Side-chain replacements in a nanobody designed against a DNA primase

The starting design is a 122-residue nanobody that lies across a largely helical face of a DNA primase from Embleya, using all three complementarity-determining regions (CDRs) and part of its framework. The target sequence may represent a single domain. All structures are modelled, and every stated effect on binding comes from a computed interface score rather than from an experiment.

Target: MTAEHAEWGDEPLLAMPPLKIRALREAVAVLSPTYLPEFQQEEDEALDWVAENLQPNAVRLFLRKWAVFVAIERRPALARRLRELERVVARSHDPEEIREAGTEIGRLRAEAHREIAGE

Starting nanobody: EVQLQASGGGFVQPGGSLRLSCAASGATLTDSIMGWFRQAPGKEREFVSAIVNYYREIHYYADSVKGRFTISRDNSKNTVYLQMNSLRAEDTATYYCAWRPVLSAVISGWYWGQGTQVTVSS

This is the structural model for those sequences.
């Protein structure tokens, strides 16, 4: 029998890392390495904004965004479901279909955010 | 108020290229979907491409344009682009820029820009 990761439930592929750049980068590298260029670009931008005193909270905001990324992507069933719903919202012009999908996205986002705040 | 200004349409021969632009005002490109639909005469409006920016940026394309069209954004100009290469006669349509938030149980559809005409003919 060929098994996929977490095929019997939505168990995380890895523990939620601490809110530190290296820990989050390592998690992104394991979960979705194709997003490492985006991670690096946003890290550079956040550091530049802090260094130029343009947005003093830039690093904290960067870390929280990528914590949300890891909270979702470490749970394969959650990530797949969100991608399905995103395709519906991005491709449809039917208001009912969009409303239903948007409501479910909001519910799943709240679930992912609780894993960050409650950890 | 959200306003979308689309431009870049025109007349081009098959195999040619065009670049559409859509500048947004009154809207952010984070936690949002911005993209392109098209409508040929006598046909329903159909999806072309979108950028979804939720917890990360991801690009979607209709099967008919995949590999030929590329969607991108420039946050400094609050603008989304559609680079259209290897154009075919069947790409002839009015192209509409559209925007909406990702998380919307209460918003009833898309904010639409003006159409810009793309005509591909010998």
């Amino acid at each position: 029998m060929t098994a996929e990761h977490a095929e019997w439930g939505d168990e995380p592929l890895l523990a939620m890392p601490p809110l530190k750049i290296r820990a989050l980068r390592e998690a992104v590298a394991v979960l979705s390495p194709t997003y490492l260029p985006e991670f690096q670009q946003e890290e550079d931008e956040a550091l530049d904004w802090v260094a130029e005193n343009l947005q003093p909270n830039a690093v904290r905001l960067f870390l929280r965004k990528w914590a949300v990324f890891v909270a979702i992507e470490r749970r394969p069933a959650l990530a797949r479901r969100l991608r399905e719903l995103e395709r519906v919202v991005a491709r449809s012009h039917d208001p009912e279909e969009i409303r239903e999908a948007g409501t479910e996205i909001g519910r799943l986002r709240a679930e992912a955010h609780r894993e960050i705040a409650g950890e | 108020e959200v306003q979308l200004q689309a431009s870049g349409g025109g007349f081009v021969q098959p195999g040619g290229s065009l670049r559409l632009s859509c500048a947004a005002s009154g809207a952010t490109l984070t936690d949002s979907i911005m993209g392109w639909f098209r409508q040929a005469p006598g046909k329903e409006r159909e999806f072309v491409s979108a950028i979804v920016n939720y917890y990360r940026e991801i690009h979607y394309y209709a099967d008919s344009v995949k590999g030929r069209f590329t969607i991108s954004r420039d946050n400094s100009k609050n603008t989304v682009y559609l680079q259209m290469n290897s154009l075919r006669a069947e790409d002839t349509a009015t192209y509409y820029c559209a925007w909406r938030p990702v998380l919307s149980a209460v918003i009833s559809g898309w904010y639409w820009g003006q159409g810009t005409q793309v005509t591909v003919s010998s």

Residues are numbered sequentially along each chain, not by an antibody scheme. CDR2 reaches target Tyr35, Phe69, Ile72, Glu73 and Glu86, CDR1 and the framework cover the stretch from target Glu86 to Arg91, and CDR3 runs from target Ala90 to Arg109. Replacements always refer to the binder, and each mutant is made from and compared with the best design so far, the incumbent.

Trp110→Phe alters a CDR3 residue that rests on target Ala90 and His93 and hydrogen-bonds to the backbone of target Ser92. The mutant is far inferior by the score and has no reliable binding pose. Phenylalanine lacks both the reach and the NH group of the indole, and either may matter.

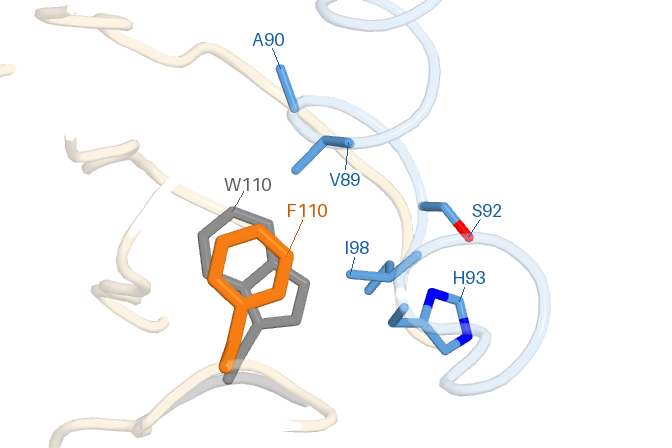
Trp110→Phe overlaid on the earlier pose near target Ala90, Ser92 and His93, with the old side chain gray, the new one orange and target residues blue. Dashes in these pictures mark polar contacts in a single prediction; the discussion ignores those that don't recur across predictions.

Ala105→Gln lengthens a CDR3 side chain that only grazes target Arg99 and Thr103. The score is essentially unchanged, and the incumbent stays. Glutamine grazes the same pair, while binder Tyr60 loses its packing on target Ala90. The position seems peripheral enough to accept a longer polar group without profiting from it.

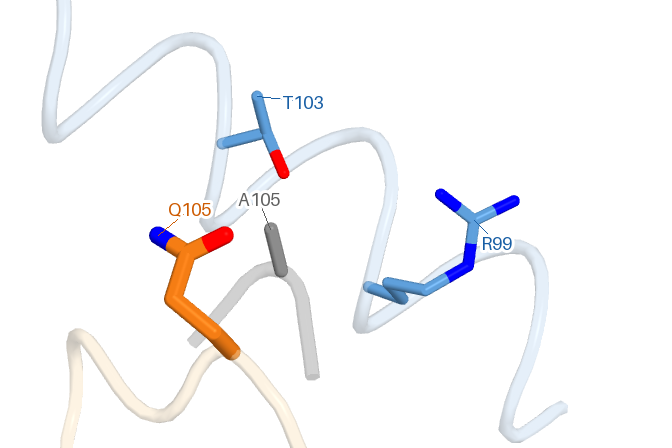
Ala105→Gln beside target Arg99 and Thr103.

Arg100→Glu reverses the charge of a CDR3 residue lying against target Ile98. By the score it is markedly inferior, and no dependable pose emerges. Arginine's long aliphatic stem may cover the isoleucine in a way that a shorter, acidic side chain cannot.

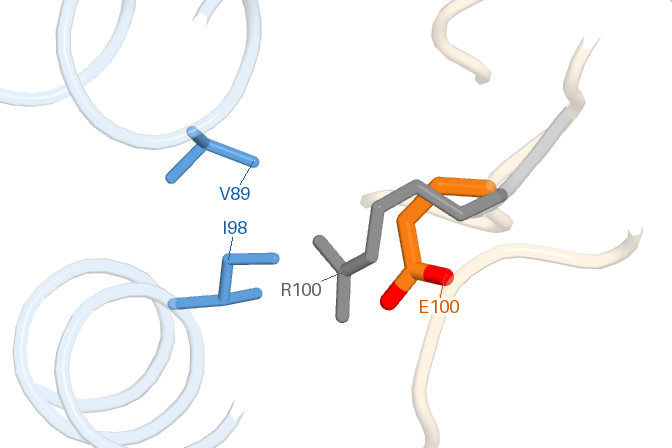
Arg100→Glu overlaid on the earlier pose near target Val89 and Ile98.

Tyr55→His/Val102→Met/Ser104→Asp spans two loops. In CDR2, Tyr55 packs against target Phe69, Ile72 and Glu73 and hydrogen-bonds to that glutamate; in CDR3, Val102 touches target Ile105 and Ser104 has no consistent partner. The combination is far inferior and cannot be placed with confidence. Shrinking the well-connected tyrosine is a plausible cause, but the three effects are not separated.

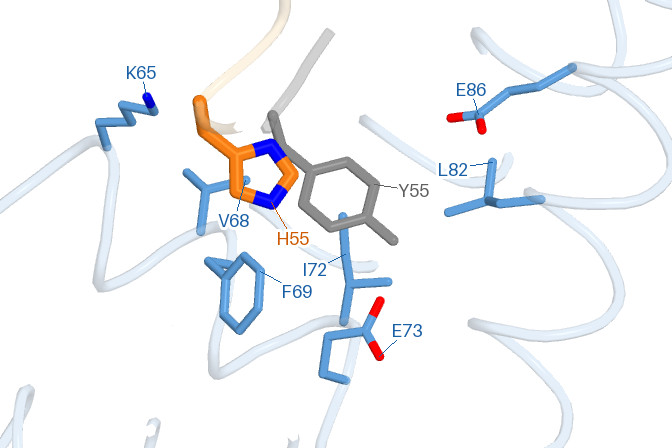
Tyr55→His overlaid on the earlier pose near target Phe69, Ile72 and Glu73.

Arg56→Lys keeps the charge of a CDR2 residue that lies on target Tyr35 and Phe69 and forms a salt bridge with target Glu86, close to the like-charged target Arg83. This mutant is greatly inferior by the score, with no trustworthy pose. Charge alone appears insufficient: the flat guanidinium group can lie against aromatic rings while donating several hydrogen bonds, which lysine's amine does less well.

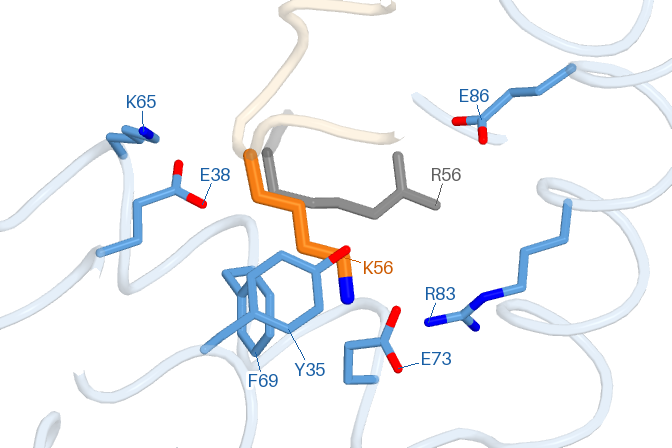
Arg56→Lys overlaid on the earlier pose near target Tyr35, Phe69, Arg83 and Glu86.

Ile33→Ala/Tyr55→Gly/Leu103→Asp changes the Tyr55 anchor, a CDR1 residue on target Val89 and Ala90, and a CDR3 residue on target Ile105 and Arg109. The result is far inferior, and its placement is uncertain. Each replacement removes nonpolar surface, so any or all could contribute.

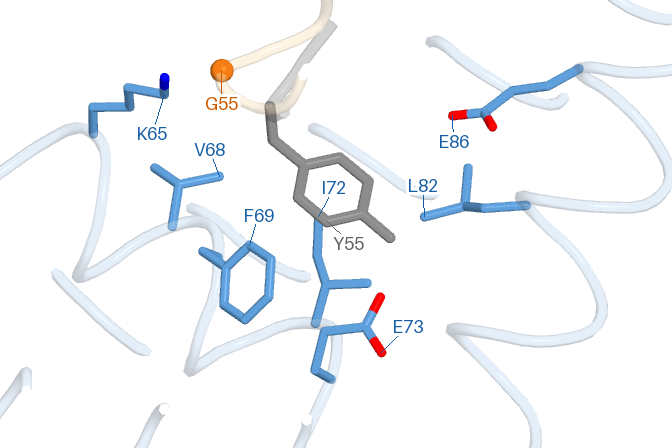
Tyr55→Gly overlaid on the earlier pose near target Phe69, Ile72 and Glu73.

Val52→Ile adds one carbon to a CDR2 residue that just reaches target Ala90. The mutant is far superior by the score and becomes the incumbent. Isoleucine lightly touches target Glu86, Val89 and Ala90. Nearby, binder Tyr54, which already lies on target Ile105 and Arg109, gains packing and a hydrogen bond with Glu86 and a backbone hydrogen bond to Arg109. Binder Tyr60 loses its bond to Glu86, and binder Val102 and Trp110 lose their packing on target Ile105 and Ala90, respectively. The extra carbon probably fills a small gap and helps seat CDR2.

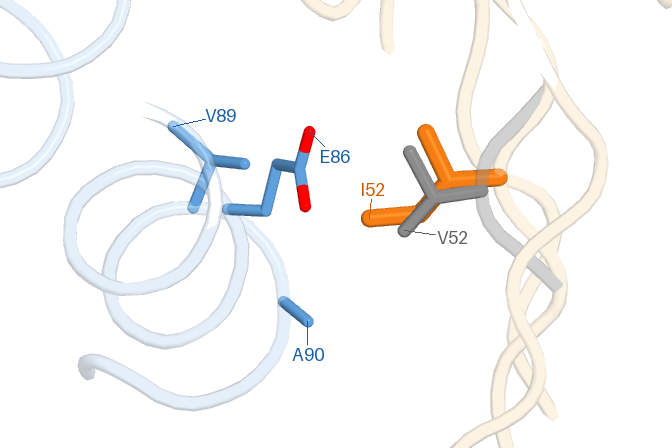
Val52→Ile beside target Glu86, Val89 and Ala90.

Asp31→Asn/Ile58→Thr/Val106→Thr makes one replacement in each CDR. Asp31 forms a salt bridge with target Arg109, Ile58 leans on target Glu86, and Val106 brushes target Arg99. The mutant is superior by the score and takes over, carrying Ile52 with it. Asn31 only skims Arg109, Thr58 skims target Tyr35 and Glu86, and Thr106 has no regular contact. Binder Tyr60 recovers its hydrogen bond to Glu86 but loses a bond to the target Arg87 backbone and its packing on target Ala90. Binder Phe47 and Val102 settle onto target Ala90 and Ile105, respectively, while binder Arg56 loses a hydrogen bond to Tyr35. The gain may come from these adjustments, and no single replacement can be credited.

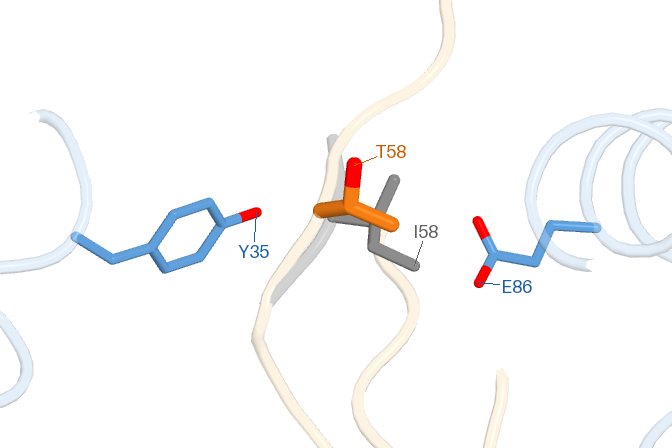
Ile58→Thr beside target Tyr35 and Glu86.

Tyr54→Trp/Tyr55→Arg/Ser108→Ala replaces both CDR2 tyrosines, with their hydrogen bonds to target Glu86 and Glu73, and a CDR3 serine resting on target Pro95 and Arg99. It proves far inferior, yielding no credible pose. Loss of the two phenolic side chains is a likely, though unisolated, cause.

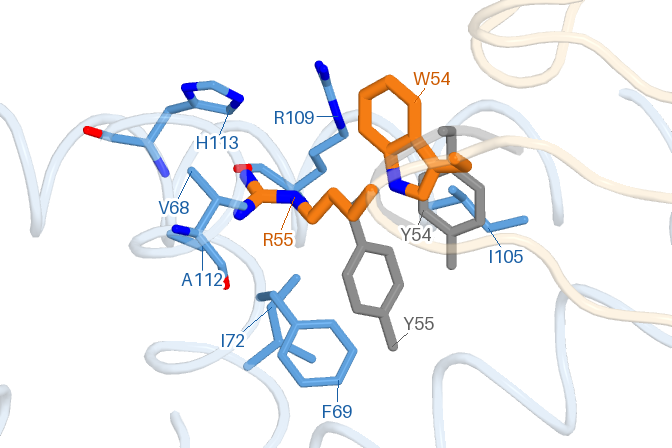
Tyr55→Arg and Tyr54→Trp overlaid on the earlier pose near target Phe69, Ile72, Ile105 and Arg109.

Tyr54→Glu/Arg56→Tyr/Glu57→His changes two partners of target Glu86 and a CDR2 residue whose backbone hydrogen-bonds to target Tyr35. The score marks it as far inferior, and no pose is well supported. Removing the salt bridge while placing an acid near Glu86 could well be unfavorable.

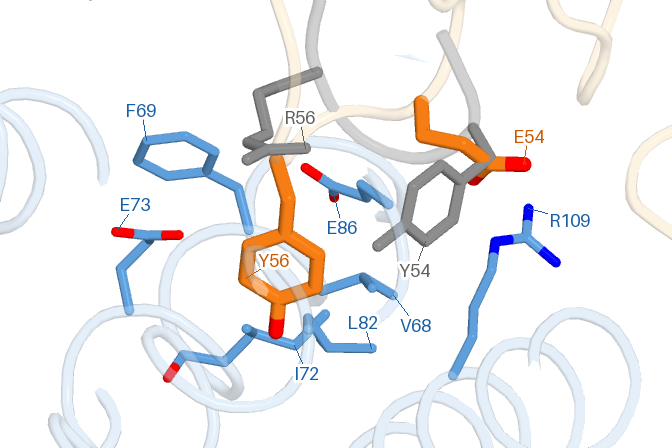
Arg56→Tyr and Tyr54→Glu overlaid on the earlier pose near target Phe69, Glu86 and Arg109.

Tyr55→Gly, made alone, removes the side chain that meets target Phe69, Ile72 and Glu73. The mutant is far inferior by the score and lacks a reliable pose. This loss could by itself explain the earlier triple containing it, presumably because packing and a hydrogen bond vanish together and the loop becomes more flexible.

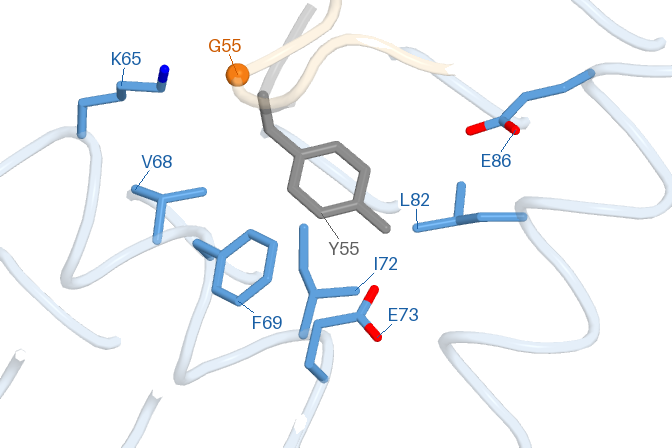
Tyr55→Gly overlaid on the earlier pose near target Phe69, Ile72 and Glu73.

Tyr54→Lys/Arg56→Leu/Ala105→Asp again alters the two CDR2 partners of target Glu86, along with the alanine near target Arg99 and Thr103. It is far inferior to the incumbent. The nanobody adopts a different pose, in which Lys54 forms salt bridges with target Glu42 and Glu45, Leu56 grazes target Gln41 and Asp105 grazes target Lys65. These new ion pairs seem a poor substitute for the original packing.

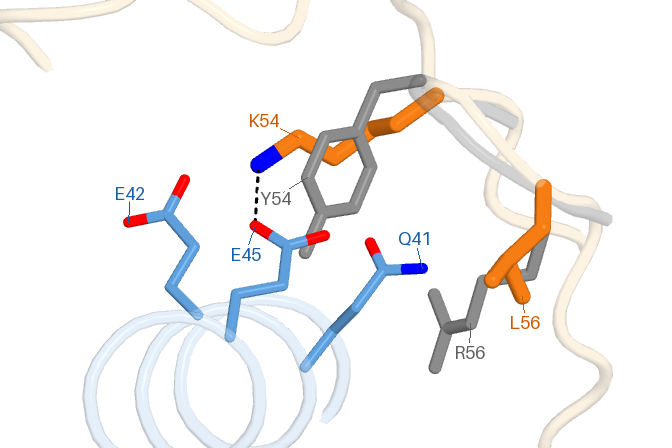
Tyr54→Lys and Arg56→Leu near target Gln41, Glu42 and Glu45, with the old binder overlaid on the new pose.

Arg100→Leu/Leu103→Tyr/Ser108→Leu changes CDR3 residues that touch, in turn, target Ile98, target Ile105 and Arg109, and target Pro95 and Arg99. The mutant is inferior by the score, though not drastically. Leu100 packs on target Val89 instead, while Tyr103 and Leu108 make only glancing contact with target Gly106 and Arg99. Binder Tyr54 gains contact with target Leu82 and binder Arg56 bonds to target Tyr35, but binder Phe47 and Trp110 lose their packing on target Arg91 and Ala90, respectively. CDR3 apparently fits its helix less closely.

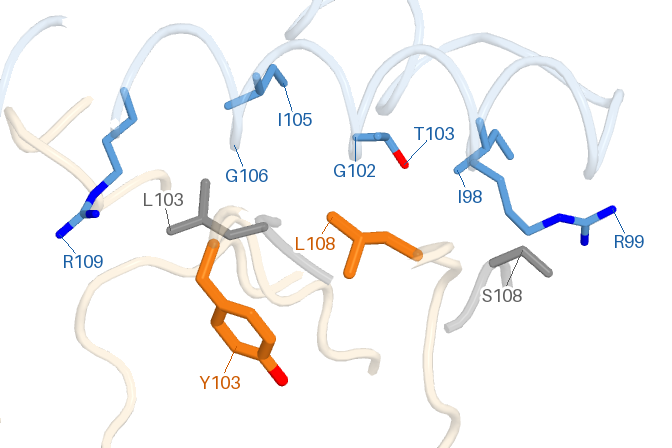
Leu103→Tyr and Ser108→Leu beside target Arg99, Ile105, Gly106 and Arg109.

Tyr55→Arg on its own puts a positive charge where the ring contacts target Phe69, Ile72 and Glu73. By the score this is far inferior, and the placement is unreliable. Although arginine could pair with Glu73, the site seems to need the tyrosine's shape and nonpolar surface, consistent with the glycine and histidine mutants.

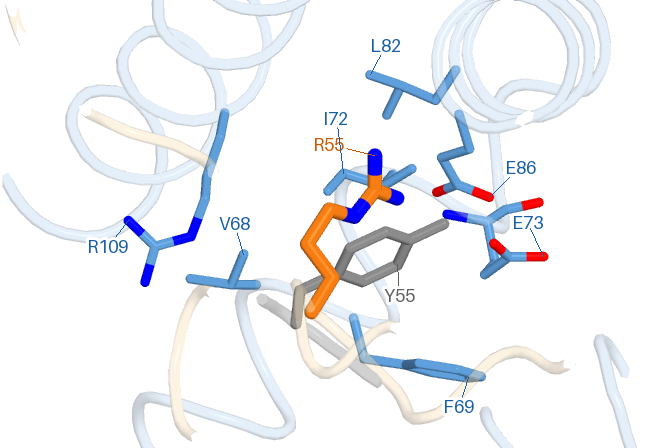
Tyr55→Arg overlaid on the earlier pose near target Phe69, Ile72 and Glu73.

Ile33→Phe/Tyr54→Asn/Ala105→Thr enlarges the residue on target Val89, shortens the one spanning target Glu86, Ile105 and Arg109, and branches the one near target Arg99 and Thr103. The outcome is far inferior, with no convincing pose. Crowding at binder position 33 and lost reach at 54 are both possible reasons.

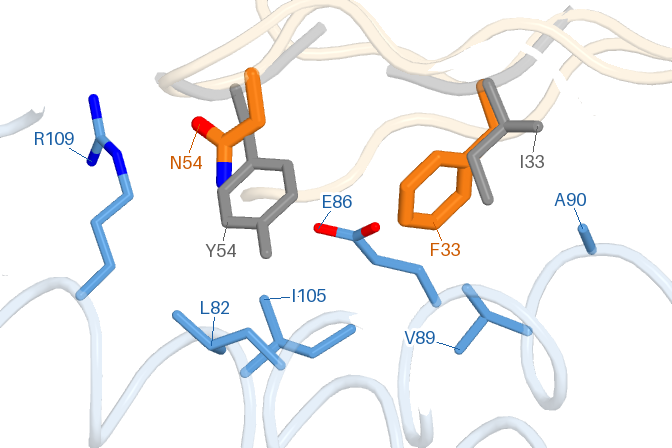
Tyr54→Asn and Ile33→Phe overlaid on the earlier pose near target Glu86, Val89, Ile105 and Arg109.

Leu103→Asp alone places an acid where leucine packs against target Ile105 and Arg109. The mutant is far inferior by the score, and no pose is dependable. Any attraction to the arginine probably cannot offset losing nonpolar packing and putting a carboxylate beside the isoleucine.

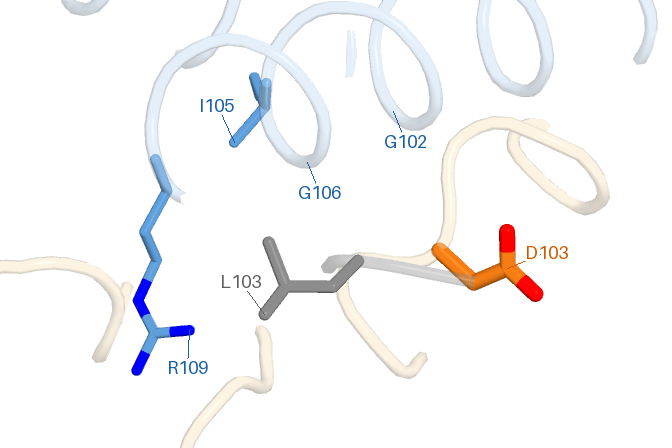
Leu103→Asp overlaid on the earlier pose near target Ile105 and Arg109.

The best design carries Asp31→Asn/Val52→Ile/Ile58→Thr/Val106→Thr. It is far superior to the start by the score, and its interface is predicted with confidence.

Final nanobody: EVQLQASGGGFVQPGGSLRLSCAASGATLTNSIMGWFRQAPGKEREFVSAIINYYRETHYYADSVKGRFTISRDNSKNTVYLQMNSLRAEDTATYYCAWRPVLSATISGWYWGQGTQVTVSS

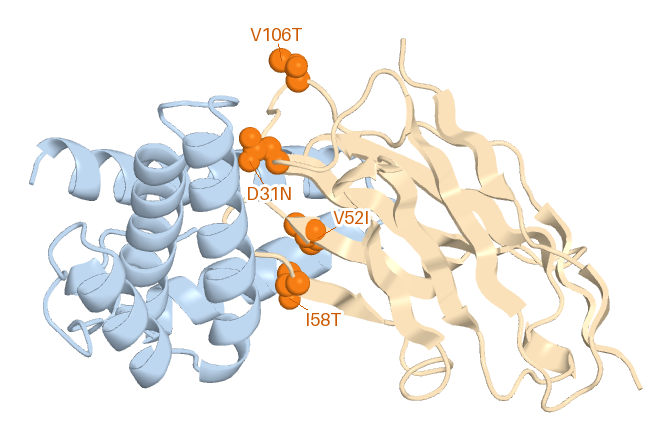
The final complex, with the target pale blue, the binder pale orange and side chains that differ from the start as orange spheres.

The predictions favor an interface built around CDR2: tyrosine at binder position 55 against target Phe69, Ile72 and Glu73, arginine at 56 between the target's aromatic rings and Glu86, and isoleucine rather than valine at 52. Binder Tyr54 and Tyr60 also hydrogen-bond to Glu86, and binder Ile33 covers target Val89, although none was replaced alone. In CDR3, the predictions favor Arg100 on target Ile98, Leu103 on target Ile105 and Arg109, and Trp110 near target Ala90. Binder positions 31, 58 and 106 accept small neutral polar residues as a set, and 105 tolerates glutamine. The changes to avoid are acids at 100 or 103, even the conservative Arg56→Lys and Trp110→Phe, and trading close packing for a hoped-for salt bridge.